Engineer: What surface of the target does this nanobody cover?

Analyst: A mostly helical patch on an archaeal ArnR1-like winged helix-turn-helix domain-containing protein, where tyrosines lie among polar and charged side chains. All structures and outcomes here are computed, with no experiment to confirm them.

Engineer: The target sequence is: MTRSKSPPPSKAAERLMEYLDIIKMAQDQRGKALWYDIYRRAGNQYQTDSMIQYLQDNGLIGGNKEEGYHMTEKGHTWHDILKKHRDLVGVLTRELSGDRRKEW

The starting nanobody, numbered sequentially rather than by an antibody scheme, is: EVQLVESGGGLVRAGGSLRLSCAASLRSSSLSIRGMGWFRQDPGKEREFVAAIIWKSGSTSYPDSVKGRFTISKDNARNAVYLQMNNLKPEDTAVYYCAVDAADYDPPFDFDYWGQGTQVTVSS

Co-folded model of the target and the binder:
């Protein structure tokens, strides 16, 4: 019997940031992301629809498939927080792990 | 924390139909179903996506190989999904697995929980 585990908290945060990045990259000049443009970046229909449902349920995006999706003010706020957190963790991890080991 | 009970597999002639069923039992009150789906696998090959449904919206997805012939549906009250398979072909022969995407608050992950599988055999 094979089962998958939920991601650890750090991977959950990275996945959320990835999802918000996808919405941002799919937006046109009006700030609207069409479903197909999201799908092309997400890779499959289930992942696209599941991601959209999650983001809508948490108030991070608005809109609908017909008119397109947009990142809400809450969505922008969370995206900024997650990006800053990822940048900080990256710096700390490199210092702790001695990322200079590439020279080895 | 999720148990899946599959049924409905069997032997059928090409052109025939089968209906698979899968019921999910959630052992934790913090878990909720985000979606359920069906996958299939031949021995020695990679698992192939067959159908999925988003629990809240009812949105369905299928690969081209089964589109128009297979239909996934759900029963919210029973936490169950069904796969209606019509116009079956020998190449549909496989072990079919039910899968559940269930989580508490995390962003969608892959399908986390899997059934034991049920054999579908389509004879010429």

In the binder's CDR1, Gly35 grazes the target's Tyr46. In which direction does G35F push binding?

Analyst: Sharply downward, the prediction says. No reliable pose emerges, but a phenyl ring may simply not fit where glycine leaves room for Tyr46.

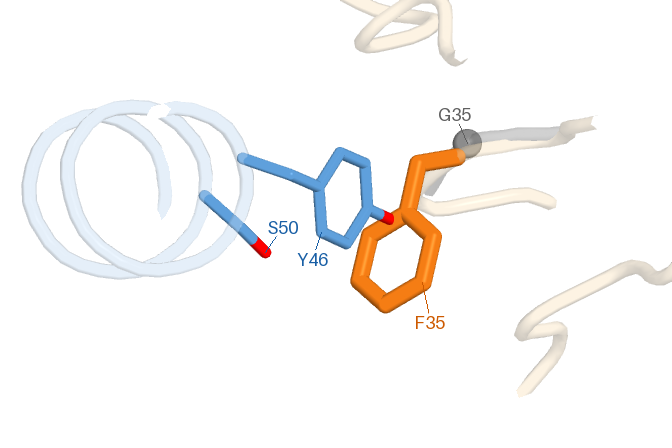
G35F is overlaid on the earlier pose, with the old residue gray, the new orange, and target Tyr46 and Ser50 blue. Dashes in these pictures mark polar contacts in a single prediction; some don't hold up in repeat predictions, and the text doesn't count them.

Engineer: In CDR3, Asp101 hydrogen-bonds to target Tyr46, Phe111 rests against it, and Asp110 has no lasting contact. Would swapping in D101I/D110Y/F111G improve our hit?

Analyst: No, it is a large predicted setback, with no dependable pose. Stripping two partners from Tyr46 is a plausible cause, though the three changes cannot be separated.

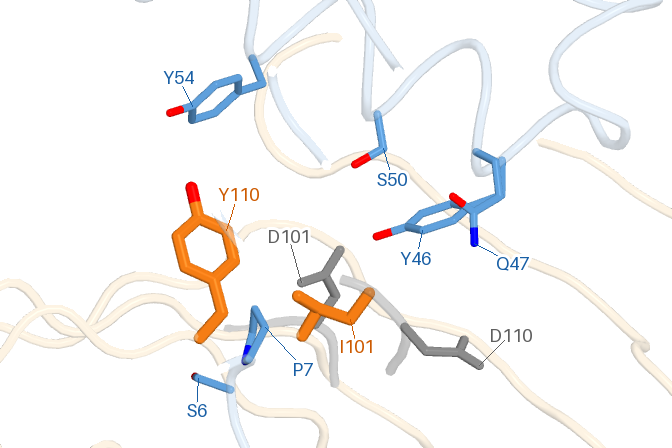
D110Y and D101I are overlaid on the earlier pose near target Tyr46, Gln47 and Ser50.

Engineer: Lys56 in CDR2 lies against target Gln53 and forms a salt bridge with Asp57. True or false: K56H binds less tightly than the reference, our best design so far.

Analyst: True, it is predicted to bind less tightly, and its placement is uncertain. Histidine, shorter and mostly neutral, probably gives up the salt bridge without compensation.

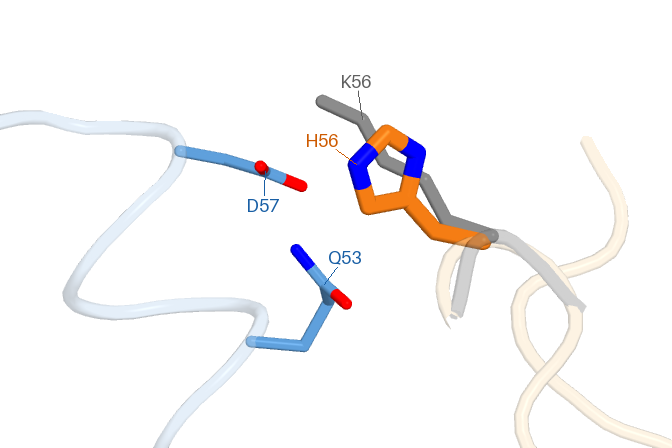
K56H is overlaid on the earlier pose beside target Gln53 and Asp57.

Engineer: Ile53 in CDR2 brushes target Tyr46, and Phe109 in CDR3 leans on target Arg15. Does I53W/F109M weaken or strengthen the association?

Analyst: It weakens the modelled association. Tryptophan's bulk might disturb CDR2, but without a trustworthy pose the contacts offer no explanation.

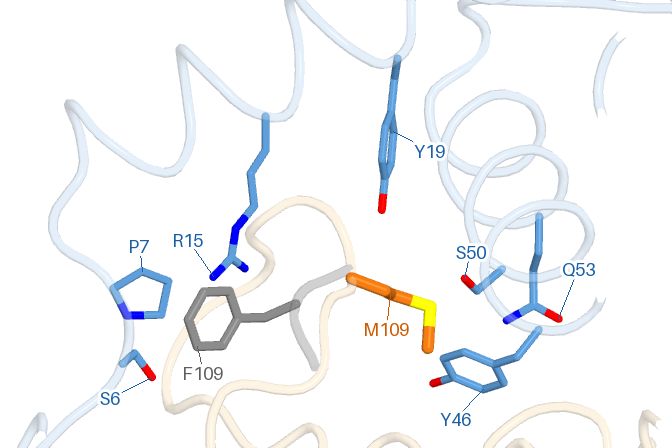
F109M is shown with target residues including Pro7, Arg15 and Tyr19.

Engineer: The backbone of CDR2's Thr60 hydrogen-bonds to target Gln45, while CDR3's Pro107 nestles among target Ala12, Arg15, Leu16, Tyr19 and Tyr54. Which way does T60R/P107D move binding?

Analyst: Downward in the prediction, leaving the pose unresolved. Burying aspartate in that largely nonpolar site could be costly, although the arginine may also contribute.

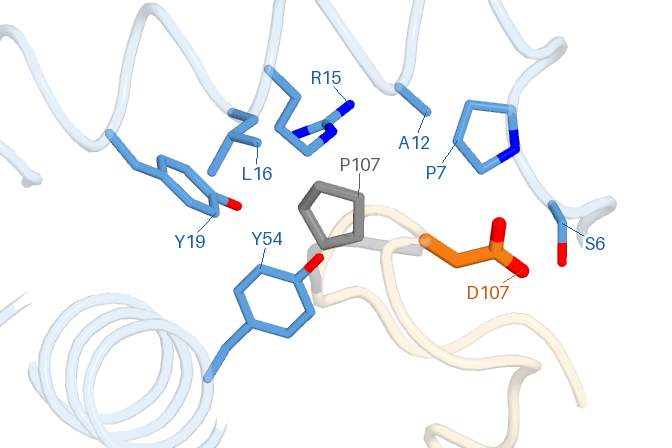
P107D is overlaid on the earlier pose among target Ala12, Arg15, Leu16, Tyr19 and Tyr54.

Engineer: Tyr105 in CDR3 makes a backbone hydrogen bond to target Tyr54. Would Y105V improve on the reference?

Analyst: No, it is a lateral move in computed binding, so the starting design stays. Valine keeps the backbone bond, suggesting the ring adds little.

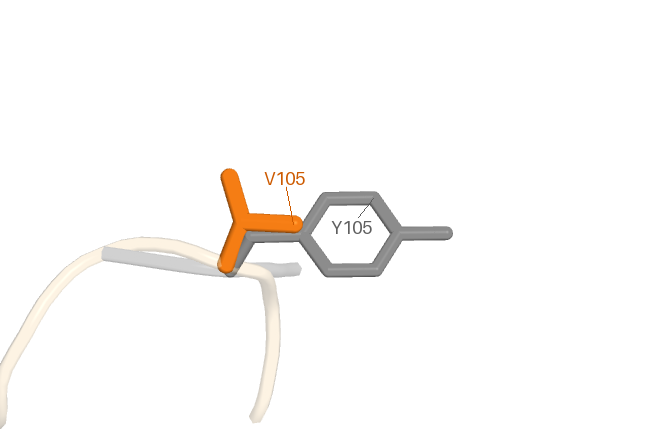
Y105V is shown with no target residue near enough to draw.

Engineer: Ser61 in CDR2 touches target Gln45. True or false: S61Y binds less tightly than the reference.

Analyst: False; it is predicted to bind more tightly and becomes the reference. Tyr61 spreads across target Gln45, Tyr46 and Asp49, and hydrogen-bonds to Asp49. The pose shifts, and binder Ser59 and Thr60 lose their hydrogen bonds to Asp49 and Gln45, respectively. The ring's wider coverage and its hydroxyl apparently outweigh those losses.

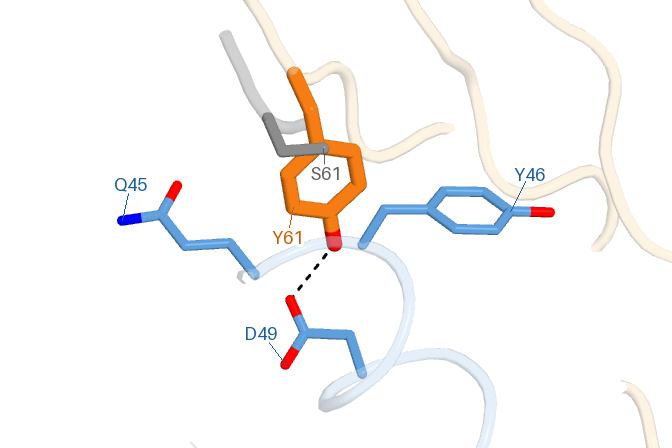
S61Y is shown with target Gln45, Tyr46 and Asp49.

Engineer: Binder Pro107 now contacts target Arg15, Leu16, Tyr19 and Tyr54. Does P107R weaken or strengthen the association?

Analyst: Neither, by prediction, so proline stays. Arginine meets target Pro7 instead, and its neighbours may compensate: Asp106 hydrogen-bonds to target Asn58, Pro108 reaches target Leu16, and Phe109 gains a backbone hydrogen bond to target Arg15.

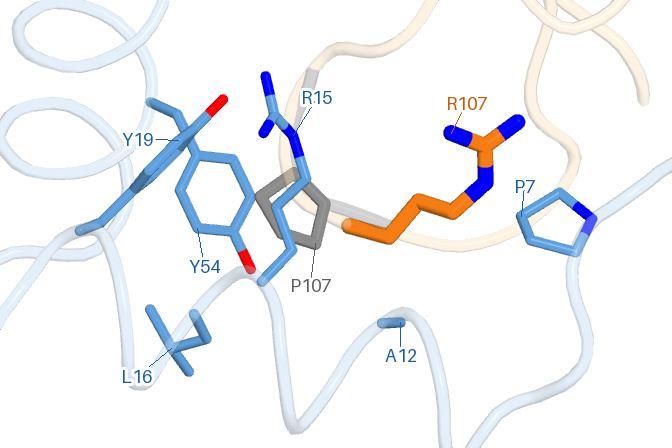
P107R is shown with target Pro7, Arg15, Leu16, Tyr19 and Tyr54.

Engineer: Ile54 in CDR2 sits against target Tyr46, Asp49 and Ser50, and Asp112 in CDR3 skims target Lys5. Where does I54L/D112Q push binding?

Analyst: Upward, as modelled, and both changes join S61Y in the reference. Leu54 keeps the same partners, while Gln112 has no consistent one. Leucine's shape may fit better, but the contacts do not explain the gain.

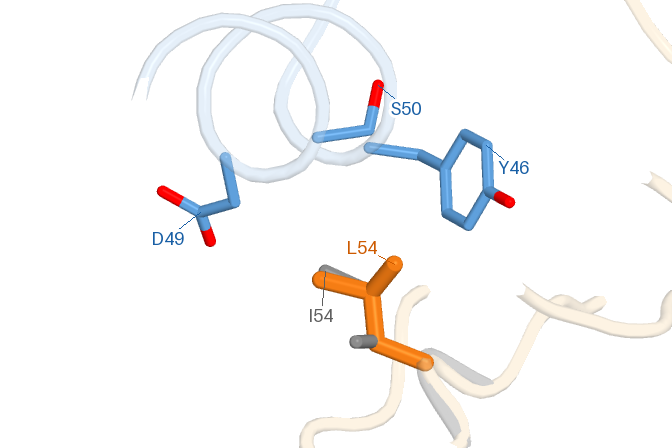
I54L is shown near target Tyr46, Asp49 and Ser50, with the old binder overlaid on the new pose.

Engineer: Binder Ile53 still grazes target Tyr46, Lys56 meets target Gln53 and Asp57, and Tyr61 bonds to target Asp49. Would adopting I53S/K56G/Y61F be an improvement?

Analyst: No, a major setback is expected. Ser53 still grazes Tyr46, and Phe61 retains the ring contacts but not the hydrogen bond. Gly56 loses the salt bridge and scarcely reaches Gln53. Releasing both target aspartates together probably hurts.

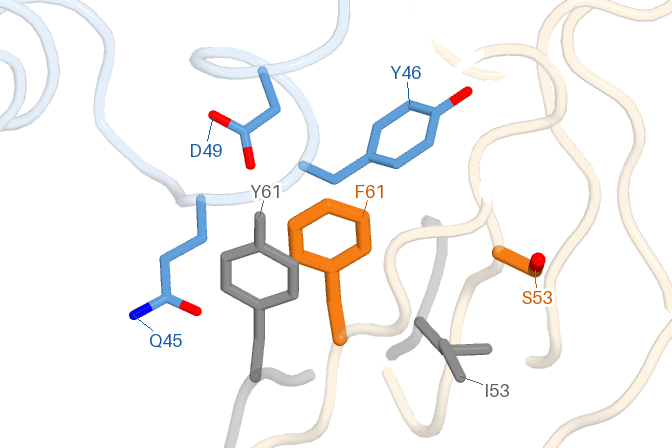
Y61F and I53S are shown with target Gln45, Tyr46 and Asp49.

Engineer: Binder Asp110 has no regular partner on the target. True or false: the D110E mutant binds less tightly.

Analyst: False; predicted binding is roughly equal, and the reference stands. Glutamate keeps the charge and only brushes target Gln47, presumably too lightly to matter.

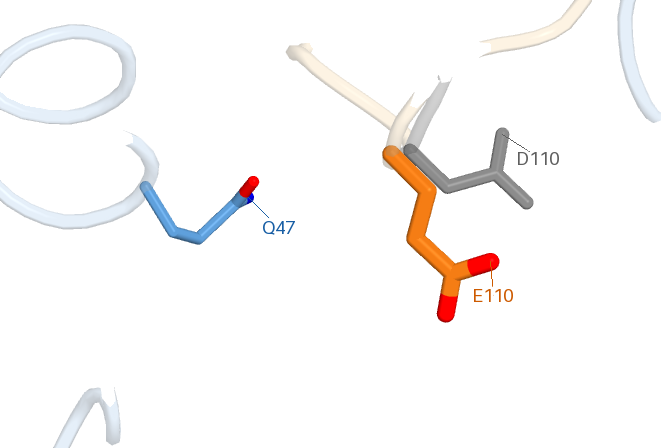
D110E is shown near target Gln47, with the old binder overlaid on the new pose.

Engineer: Binder Phe109 and Phe111 lie against target Arg15 and Tyr46, respectively. Does F109T/F111Y loosen or tighten the association?

Analyst: It loosens it in the prediction. Both contacts survive, and Thr109 adds contact with target Pro7 and a backbone hydrogen bond to Arg15. The pose shifts, but the contacts leave the decline unexplained.

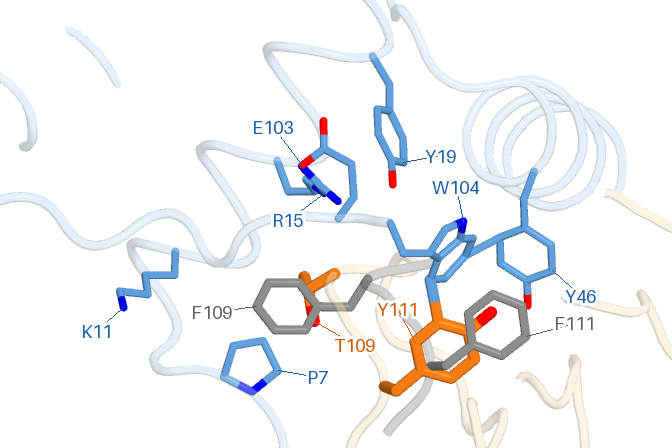
F109T/F111Y is shown with target residues including Pro7, Arg15 and Tyr46.

Engineer: L54G/F109Y/F111R changes those same phenylalanines and the leucine covering target Tyr46, Asp49 and Ser50. In which direction does binding go?

Analyst: Steeply downward, as computed, with no credible pose. Two hydrophobic neighbours of Tyr46 are replaced at once, which may dismantle its enclosure.

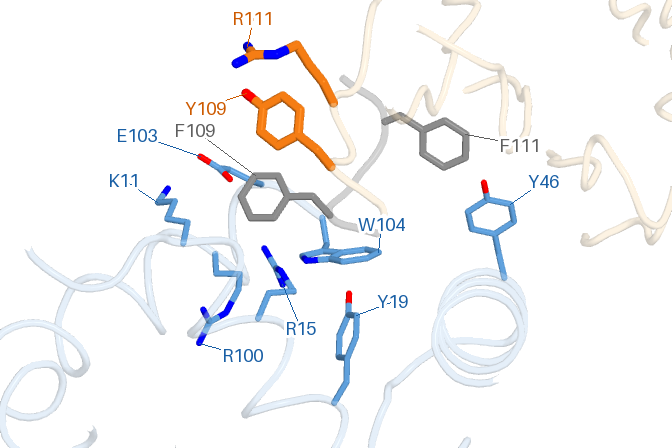
F109Y and F111R are overlaid on the earlier pose near target Arg15, Tyr19 and Tyr46.

Engineer: Binder Pro107 occupies its site between target Ala12, Arg15, Leu16, Tyr19 and Tyr54, while Asp110 remains unengaged. Would trading the reference for P107G/D110E help?

Analyst: No, predicted binding falls heavily. Gly107 just skims Ala12, and the pose shifts. Binder Pro108 loses its backbone bond to Tyr19 and its contact with target Ser50. Binder Phe109 leaves Arg15 for Ser50 and Tyr54, while Glu110 forms a salt bridge with Arg15. Since D110E alone is neutral, glycine is the likely cause, offering neither proline's rigidity nor arginine's reach.

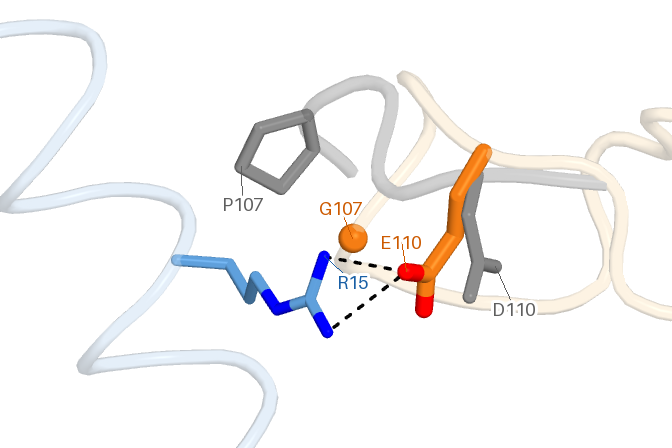
P107G/D110E is shown near target Arg15, with the old binder overlaid on the new pose.

Engineer: Binder Lys56 contacts target Gln53 and Asp57, Tyr105 now lacks a stable contact, and Phe109 rests on target Arg15. True or false: K56S/Y105G/F109S binds less tightly.

Analyst: False; tighter binding is predicted, and this mutant becomes the reference. Ser56 hydrogen-bonds to Gln53, Gly105 makes a backbone hydrogen bond to target Tyr54, and Ser109 still touches Arg15. Smaller residues may let the loops settle despite the lost salt bridge, but no single change can take the credit.

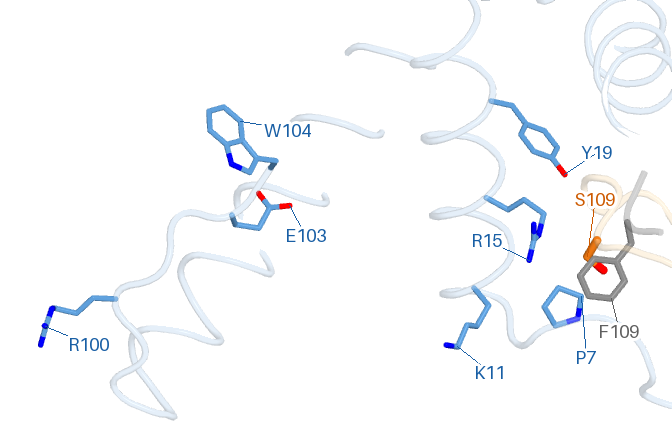
F109S is shown with target residues including Pro7, Arg15 and Tyr19.

Engineer: Binder Tyr61 covers target Gln45, Tyr46 and Asp49, while Gln112 has no persistent partner. Does Y61S/Q112N weaken or strengthen the association?

Analyst: It greatly weakens the modelled association. Ser61 touches only Gln45, and Asn112 brushes target Arg3, Ser4 and Lys5. Binder Ser59 and Thr60 regain their hydrogen bonds, and Gly35 adds a backbone bond to Tyr46. Together with S61Y, this suggests those bonds cannot replace the tyrosine.

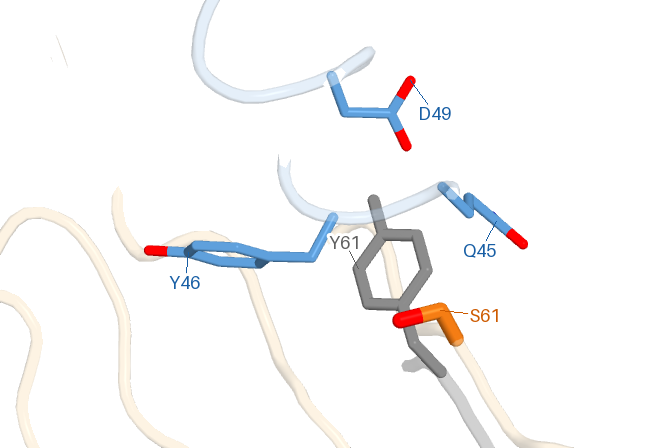
Y61S is shown with target Gln45, Tyr46 and Asp49.

Engineer: Which design is best overall?

Analyst: The one carrying I54L/K56S/S61Y/Y105G/F109S/D112Q. It is predicted to bind far better than the start, with moderate confidence in its interface: EVQLVESGGGLVRAGGSLRLSCAASLRSSSLSIRGMGWFRQDPGKEREFVAAILWSSGSTYYPDSVKGRFTISKDNARNAVYLQMNNLKPEDTAVYYCAVDAADGDPPSDFQYWGQGTQVTVSS

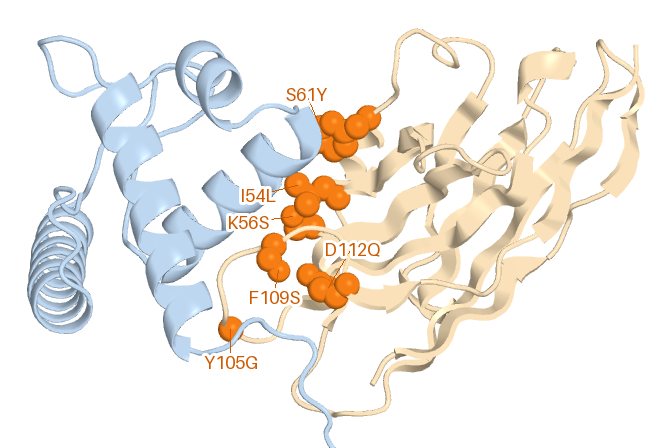
The final complex shows the target pale blue and the binder pale orange, with changed side chains as orange spheres.

Engineer: What does this target want from a binder?

Analyst: The predictions favor surrounding target Tyr46 with binder Ala52, Leu54, Tyr61 and Phe111, plus a hydrogen bond from Asp101. Tyrosine at 61 has the clearest support, supplying both a ring and a hydroxyl for target Asp49. Binder Pro107 and Pro108 cover the patch around target Tyr19 and Tyr54, although arginine is tolerated at 107. Small residues suit 56, 105 and 109 in combination, with serine at 56 bonding to target Gln53.

They disfavor a bulky ring at 35, histidine at 56, probably glycine or aspartate at 107, and combinations that strip away the hydrophobic side chains around target Tyr46.